The target was a type II toxin-antitoxin system HicA family toxin from Alphaproteobacteria.

Target sequence: MTQIEKLYARLVKNRAAMRFADFERILKSFGFTLDRINGSHHIYKHPTVPRRLSIQPRGGQAKPYQIDQFLDMVEEFGLEMKK

Starting nanobody, numbered sequentially along the chain: EVQLVESGGGVVQPGGSLRLSCAASGFTFSGYPMYWYRQAAGIERELIASIGILGSTRYVDSVKGRFTISRDNSENTMYLQMNSLRAEDTGLYYCAKHKELGKGSLFPKSTDNIVWGQGTLVTVSS

The two are predicted to dock like this:
């Protein structure tokens, strides 16, 4: 497995120990792009998703609630990891 | 080695029920959407149900309300509960997944890059 595939596998198994930067790498691997930064919020868009995903770090960590929002979008819109 | 092993097929009368199981090994089961396909004689394999990594489900119209897909990630097993079976449900039922992590969707567009089990036979006959 590639490094990004290993990160995603860990995210699916256990959401509570994910660095914010690693979560951003996973978002990008699924085709999200950064739309804008507003304060500490990084706002991501995806061409097939009609809403934005707003994420922010908590002590350098990704927030589990925001990881859940991402995974909901993956299932709802059939998003796939890019090669 | 990736393995998908179906079981639970058999012969049943119309209106009957069967529960299929798919035992999975050799991969991170919880990270993959999983699929049931079926194949009747003389027809291509068709997707009938799918289940996502968070448990979202999709069904083709011909099985909605009669079939229920489920998964147990702690047992690496997917299930298909089939109720109110009809003669047209006869066929070989396959457990399936996309070859690559993060690539599968609830509605795969082709069977390219699909990993298949061996199939379990369901015969609905009066």
């Amino acid at each position: 497995m590639t490094q990004i595939e290993k990160l995603y596998a860990r995210l699916v198994k256990n959401r509570a120990a994910m660095r914010f930067a690693d979560f951003e790498r996973i978002l990008k691997s699924f085709g999200f792009t950064l739309d804008r930064i507003n304060g500490s919020h990084h706002i991501y868009k995806h061409p097939t998703v009609p809403r934005r995903l707003s994420i922010q770090p908590r002590g350098g960590q990704a927030k589990p609630y925001q990881i859940d929002q991402f995974l909901d979008m993956v299932e709802e819109f059939g998003l796939e990891m890019k090669k | 080695e990736v393995q998908l092993v179906e079981s639970g097929g058999g012969v049943v009368q119309p209106g009957g029920s069967l529960r299929l199981s798919c035992a999975a090994s050799g991969f991170t089961f919880s990270g993959y959407p999983m699929y049931w396909y079926r194949q009747a004689a003389g027809i291509e394999r068709e997707l009938i149900a799918s289940i996502g990594i968070l448990g979202s489900t999709r069904y083709v119209d011909s099985v909605k309300g009669r079939f229920t897909i489920s998964r147990d990630n702690s047992e690496n097993t997917m299930y298909l509960q089939m109720n109110s079976l009809r003669a047209e449900d006869t066929g070989l039922y396959y457990c399936a997944k996309h070859k690559e992590l993060g690539k599968g969707s609830l509605f795969p567009k082709s069977t390219d890059n699909i990993v298949w089990g061996q199939g379990t036979l369901v015969t609905v006959s009066s």

All structures here were generated computationally, and every effect on binding was predicted from them rather than measured.

## Variant 1: positions 102 and 106

Two CDR3 swaps came together: G to F at position 102 and L to K at position 106. G102 had made a backbone-to-backbone hydrogen bond with target M81, while L106 had only grazed target E75. The pair seemed to diminish predicted affinity sharply. No reliable binding pose emerged, so new contacts could not be read. The ring may have crowded the backbone pairing, but the swaps were not separated here.

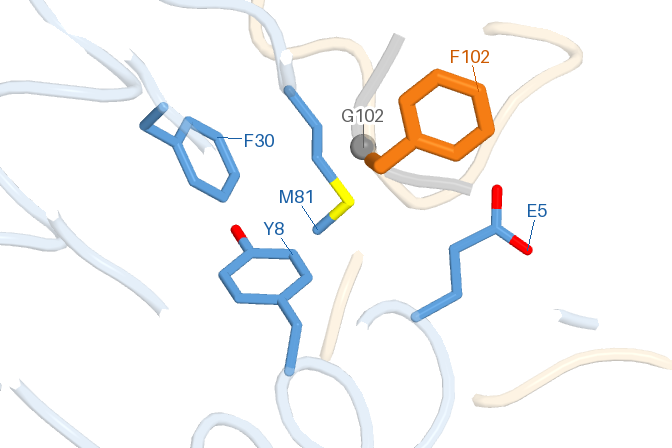
G to F at position 102, with the old residue in gray, the new one in orange, and target E5, Y8, F30 and M81 in blue. Throughout, dashed lines are the polar contacts of just the one model drawn; the text goes by what most predictions agree on, which may be fewer bonds.

## Variant 2: positions 56 and 105

The starting design next took S to R at position 56 in CDR2 and S to N at position 105 in CDR3. S56 had hydrogen-bonded to target E75, and S105 had brushed target G78. After these swaps, predicted affinity for the target was higher. R56 formed a salt bridge with target D72 and lay against E75 and E76, while N105 settled onto target G78. Arginine plausibly suited this acidic stretch of helix, though either swap could have contributed. This became the running best.

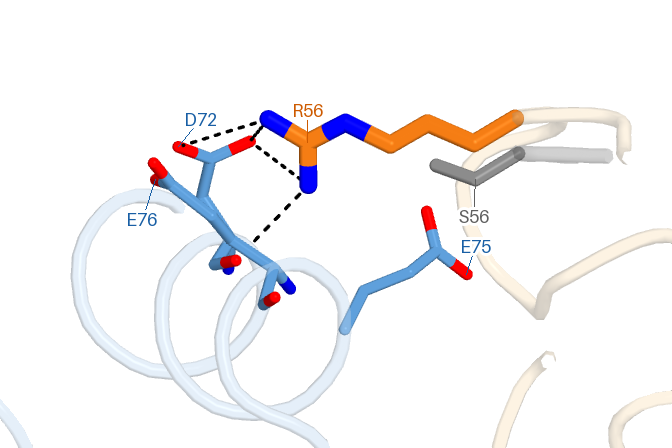
S to R at position 56, beside target D72, E75 and E76.

## Variant 3: positions 53 and 101

I to D at position 53 in CDR2 was paired with L to V at position 101 in CDR3. The I53 backbone had hydrogen-bonded to target E75, and L101 had rested on target Y8 and A9. The prediction for this pair against the target: strongly unfavorable. The binder could not be placed with confidence. Aspartate may have been repelled by E75, or valine may have been too short to reach the helix.

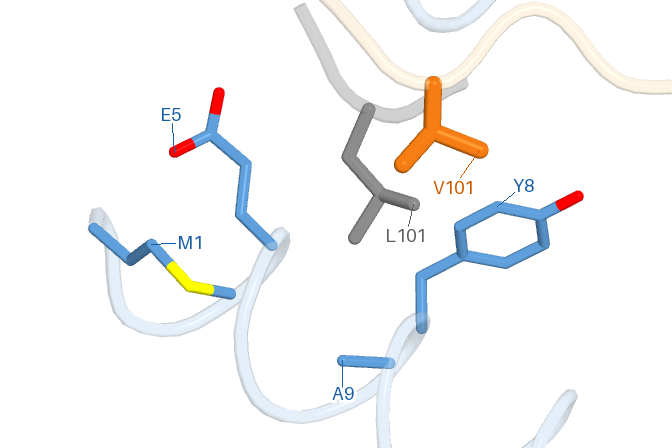
L to V at position 101, overlaid on the earlier design's pose, with target M1, E5, Y8 and A9.

## Variant 4: positions 31 and 101

The swaps were G to K at position 31 in CDR1 and L to F at position 101. G31 had scarcely reached target V12, and L101 had contacted target Y8 and A9. Scored together, they drew a verdict of a large predicted loss. There was no trustworthy pose to inspect. A positive charge near target K13 and a rigid ring in place of leucine were both possible causes.

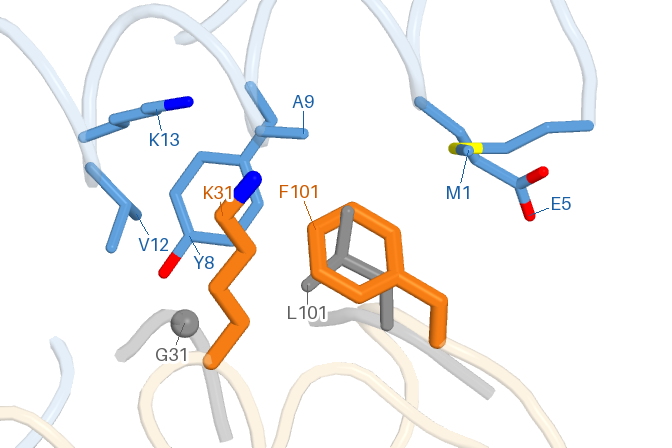
L to F at position 101 and G to K at position 31, with target M1, E5, Y8, A9, V12 and K13.

## Variant 5: position 104

G to P at position 104 changed a CDR3 residue that had lightly touched target L79. Where this swap was made, modelled affinity slipped. Proline pressed against target V74, L79 and E80. Binder K103 gained a salt bridge with target E80 but lost its hydrogen bond to the M81 backbone, and binder L54 and R56 stopped packing against target E75. Proline's restricted backbone probably bent the loop at a cost its added contacts did not repay.

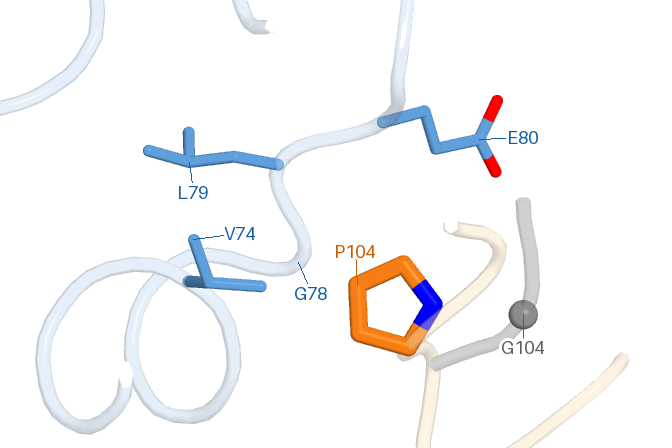
G to P at position 104, among target V74, G78, L79 and E80.

## Variant 6: position 102

G to L at position 102 replaced the glycine whose backbone paired with target M81. This swap seemed to diminish computed affinity greatly, and no dependable pose was found. With phenylalanine also having fared badly, the likely explanation was that this close backbone approach left no room for a large side chain, or required a shape that glycine adopts most easily.

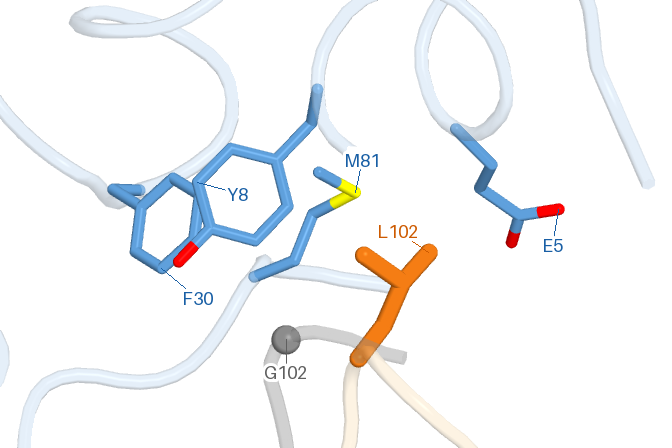
G to L at position 102, with target E5, Y8, F30 and M81.

## Variant 7: position 54

In CDR2, the swap was L to F at position 54. Leucine had lain against target L71, D72 and E75, with a backbone hydrogen bond to E75. After the swap, predicted affinity was lower than the running best's. Phenylalanine kept the hydrogen bond and the L71 and D72 contacts but lost the packing against E75. A flat ring probably followed this helix surface less closely than a branched side chain.

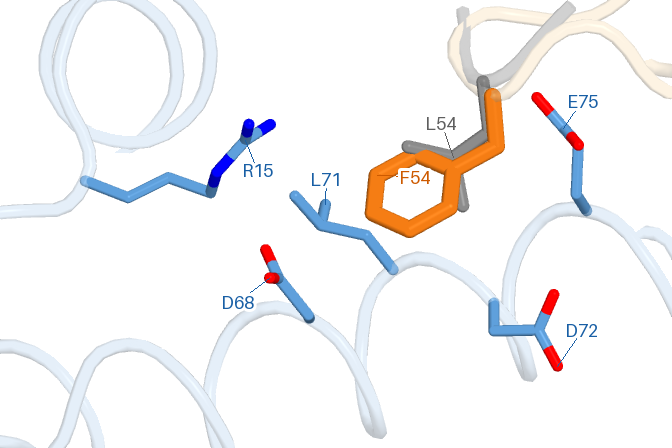
L to F at position 54, with target R15, D68, L71, D72 and E75.

## Variant 8: position 105

N to K at position 105 put a positive charge where asparagine had rested on target G78. The predicted effect on binding to the target: essentially none. Lysine kept that contact, and both it and binder K103 formed salt bridges with target E80, while binder R56 lost its packing against target E75. Surface salt bridges often barely repay the cost of shedding water, which may have applied here. N105 was retained.

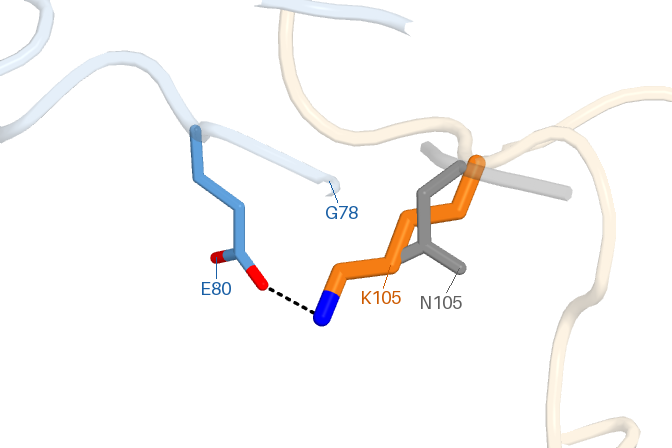
N to K at position 105, beside target G78 and E80.

## Variant 9: position 100

E to D at position 100 shortened an acidic CDR3 side chain. The glutamate had formed a salt bridge with target K83 but also sat near the negative charge of target E5. The swap was scored, and the verdict was a predicted gain. Aspartate kept the bridge without the close approach to E5, so reduced repulsion was the likely benefit. Among other shifts, binder I53 reached target L71, and binder K103 traded its bond to target M81 for a salt bridge with E80. D100 joined the running best.

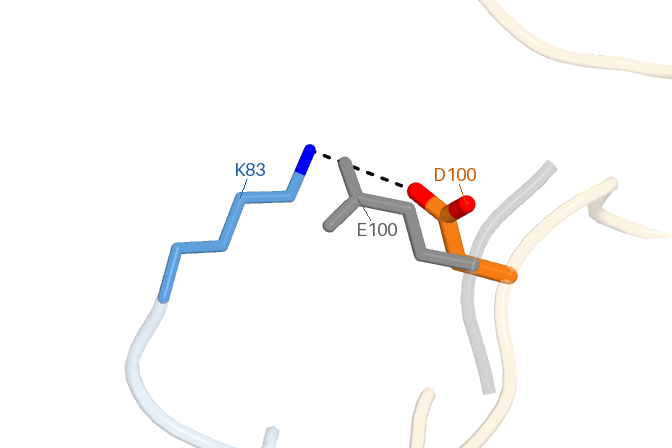
E to D at position 100, with target K83.

## Variant 10: position 28

T to D at position 28 altered a CDR1 residue with no consistent target contact. Where this swap was made, the binder's expected affinity fell. Aspartate only skimmed target A9 and K13. Some contacts returned elsewhere, but the salt bridges from binder D100 to target K83 and binder K103 to target E80 disappeared. The new charge apparently found no firm partner to offset those losses.

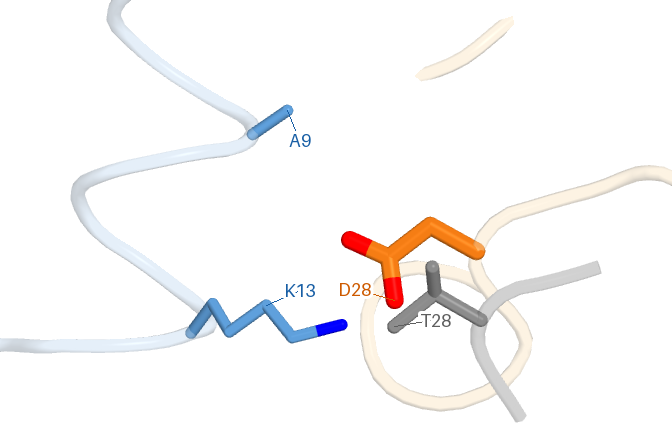
T to D at position 28, near target A9 and K13.

## Variant 11: position 53

The swap was I to Y at position 53. In the running best, isoleucine had touched target V12 and L71 and hydrogen-bonded through its backbone to E75. Tyrosine seemed to diminish predicted affinity. It hydrogen-bonded to target Y8 and packed against L71 and V74, but left V12, and the backbone bond to E75 passed to binder G55. The large ring may have pushed CDR2 out of its earlier seat.

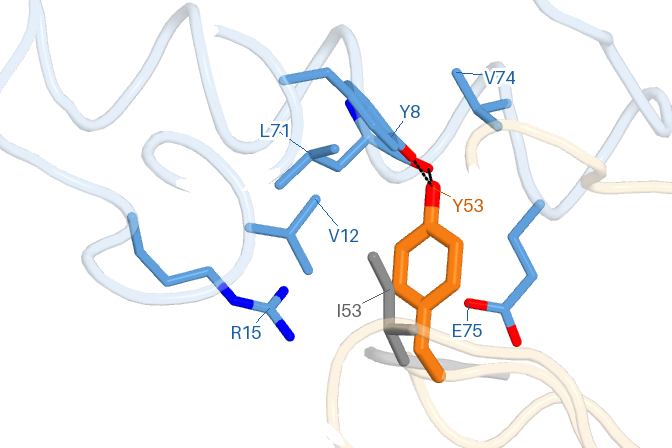
I to Y at position 53, with target Y8, V12, R15, L71, V74 and E75.

## Variant 12: position 31

G to V at position 31 added a small hydrophobic side chain where glycine had made only glancing contact with target V12. After the swap, modelled affinity for the target was higher. Valine nestled against target A9, V12 and K13, probably covering a largely nonpolar patch that glycine had left open. Other contacts shifted: binder L101 reached target E5, binder R56 moved a salt bridge from target E76 to E75, and binder D100 lost its bridge to target K83. V31 was carried forward.

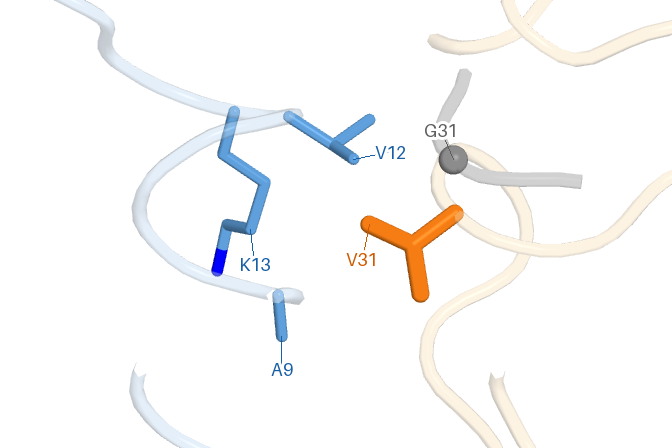
G to V at position 31, beside target A9, V12 and K13.

## Variant 13: position 52

G to K at position 52 introduced a long, charged side chain in CDR2, where glycine had hardly touched target E75. The prediction for lysine against the target: strongly unfavorable. It leaned on target E75 and hydrogen-bonded to that residue's backbone, while binder R56 lost its packing there. Binder N105 and L106 also gained contacts, so the contacts alone did not explain so large a loss. Strain from accommodating the side chain was one possibility.

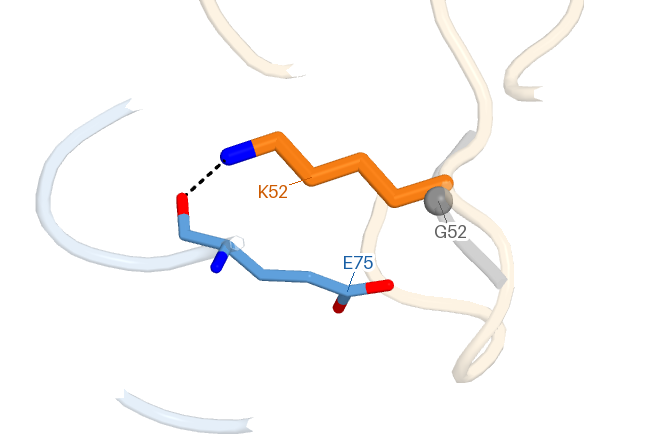
G to K at position 52, with target E75.

## Variant 14: position 53

I to T at position 53 substituted a smaller, more polar residue for the isoleucine that touched target V12 and bonded through its backbone to E75. Once scored, the swap was predicted to be about neutral. Threonine kept both interactions, and binder G104 and N105 added hydrogen bonds to target E80 and L79, respectively. Its branched shape, shared with isoleucine but not aspartate or tyrosine, may have preserved the fit. The running best kept I53.

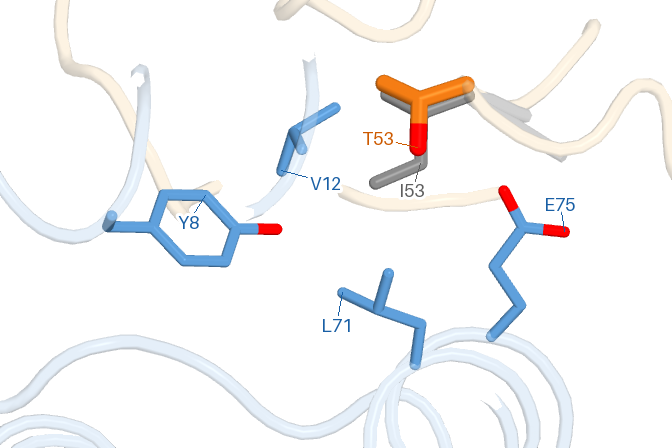
I to T at position 53, with target Y8, V12, L71 and E75.

## Variant 15: position 52

G to R at position 52 again replaced the glycine at the fringe of target E75. Where this swap was made, predicted affinity slipped. Like lysine, arginine packed against E75 and hydrogen-bonded to its backbone, but this time binder R56 kept its packing, perhaps explaining the smaller loss. Both results suggested that the loop accommodated a long, positive side chain poorly here.

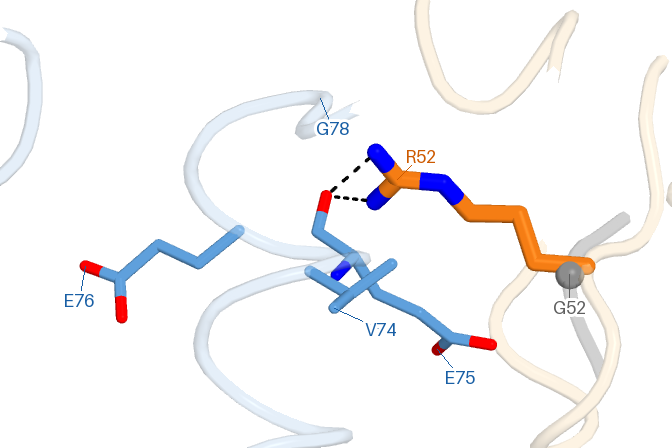
G to R at position 52, with target V74, E75, E76 and G78.

## Variant 16: position 101

L to Y at position 101 exchanged the leucine lying against target E5 and Y8 for a polar aromatic residue. The swap seemed to diminish computed affinity severely. Tyrosine contacted target M1 and E5 and hydrogen-bonded to E5, but no longer packed against Y8. Nearby, binder K103 lost its bond to the target M81 backbone. Leucine's fit against Y8 probably mattered more than the new hydrogen bond, consistent with the paired variants carrying valine or phenylalanine here.

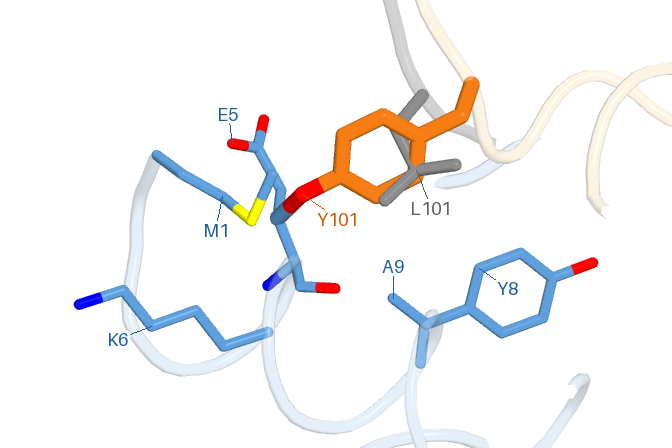
L to Y at position 101, with target M1, E5, K6, Y8 and A9.

## Variant 17: position 103

K to N at position 103 placed a short, neutral amide in CDR3, where lysine had hydrogen-bonded to the backbone of target M81. After the swap, predicted affinity for the target was higher. Asparagine rested on target E80 and hydrogen-bonded to it, and binder G104 gained a backbone-to-backbone bond with target L79. Binder R56 lost its salt bridge to target E75, and binder N105 its packing against target G78. The shorter side chain may have let CDR3 lie more closely along the target loop. N103 was kept.

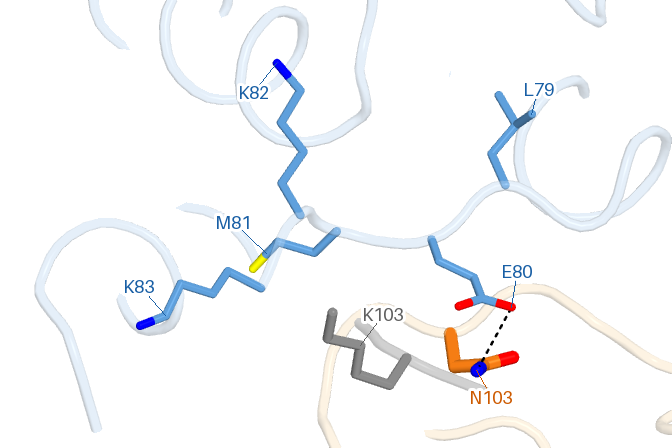
K to N at position 103, with target L79, E80, M81, K82 and K83.

## The resulting design

Variant 17 was the best overall, with predicted binding far better than the starting design's. It carried G to V at position 31, S to R at position 56, E to D at position 100, K to N at position 103 and S to N at position 105.

Final sequence: EVQLVESGGGVVQPGGSLRLSCAASGFTFSVYPMYWYRQAAGIERELIASIGILGRTRYVDSVKGRFTISRDNSENTMYLQMNSLRAEDTGLYYCAKHKDLGNGNLFPKSTDNIVWGQGTLVTVSS

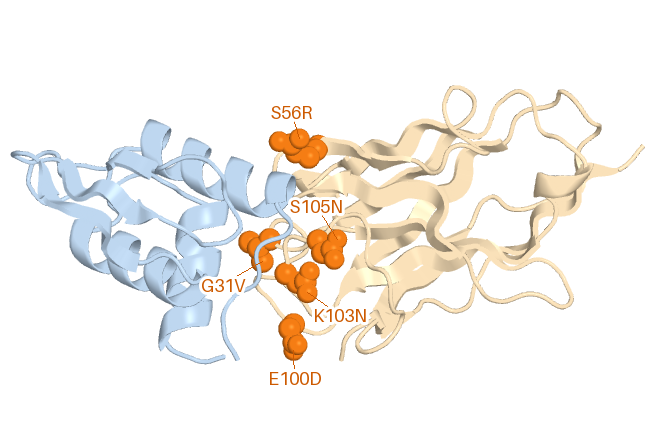
The whole final complex, with the target in pale blue, the binder in pale orange, and side chains that differ from the start as orange spheres.

In CDR3, the predictions favored backbone pairing, with binder G102 and G104 bonded to target M81 and L79. Between the glycines, a short amide at 103 suited target E80. Leucine at 101 fitted against target E5 and Y8, and aspartate was preferred to glutamate at 100, probably because it kept its charge away from E5. Position 105 accepted asparagine or lysine.

On the target's helices, the predictions favored modest, branched side chains: valine at binder position 31 against A9, V12 and K13, isoleucine or threonine at 53 against V12 with a backbone bond to E75, and leucine at 54 against L71 and D72. Arginine at 56 appeared to suit the acidic patch around target E75 and E76, although it was introduced only alongside N105.

The predictions disfavored large side chains at binder positions 52 and 102, proline at 104, aromatic rings at 53, 54 and 101, and aspartate at 28. Several of those swaps added contacts and still lowered predicted affinity, suggesting that the fit of the loops mattered more to this target than extra interactions.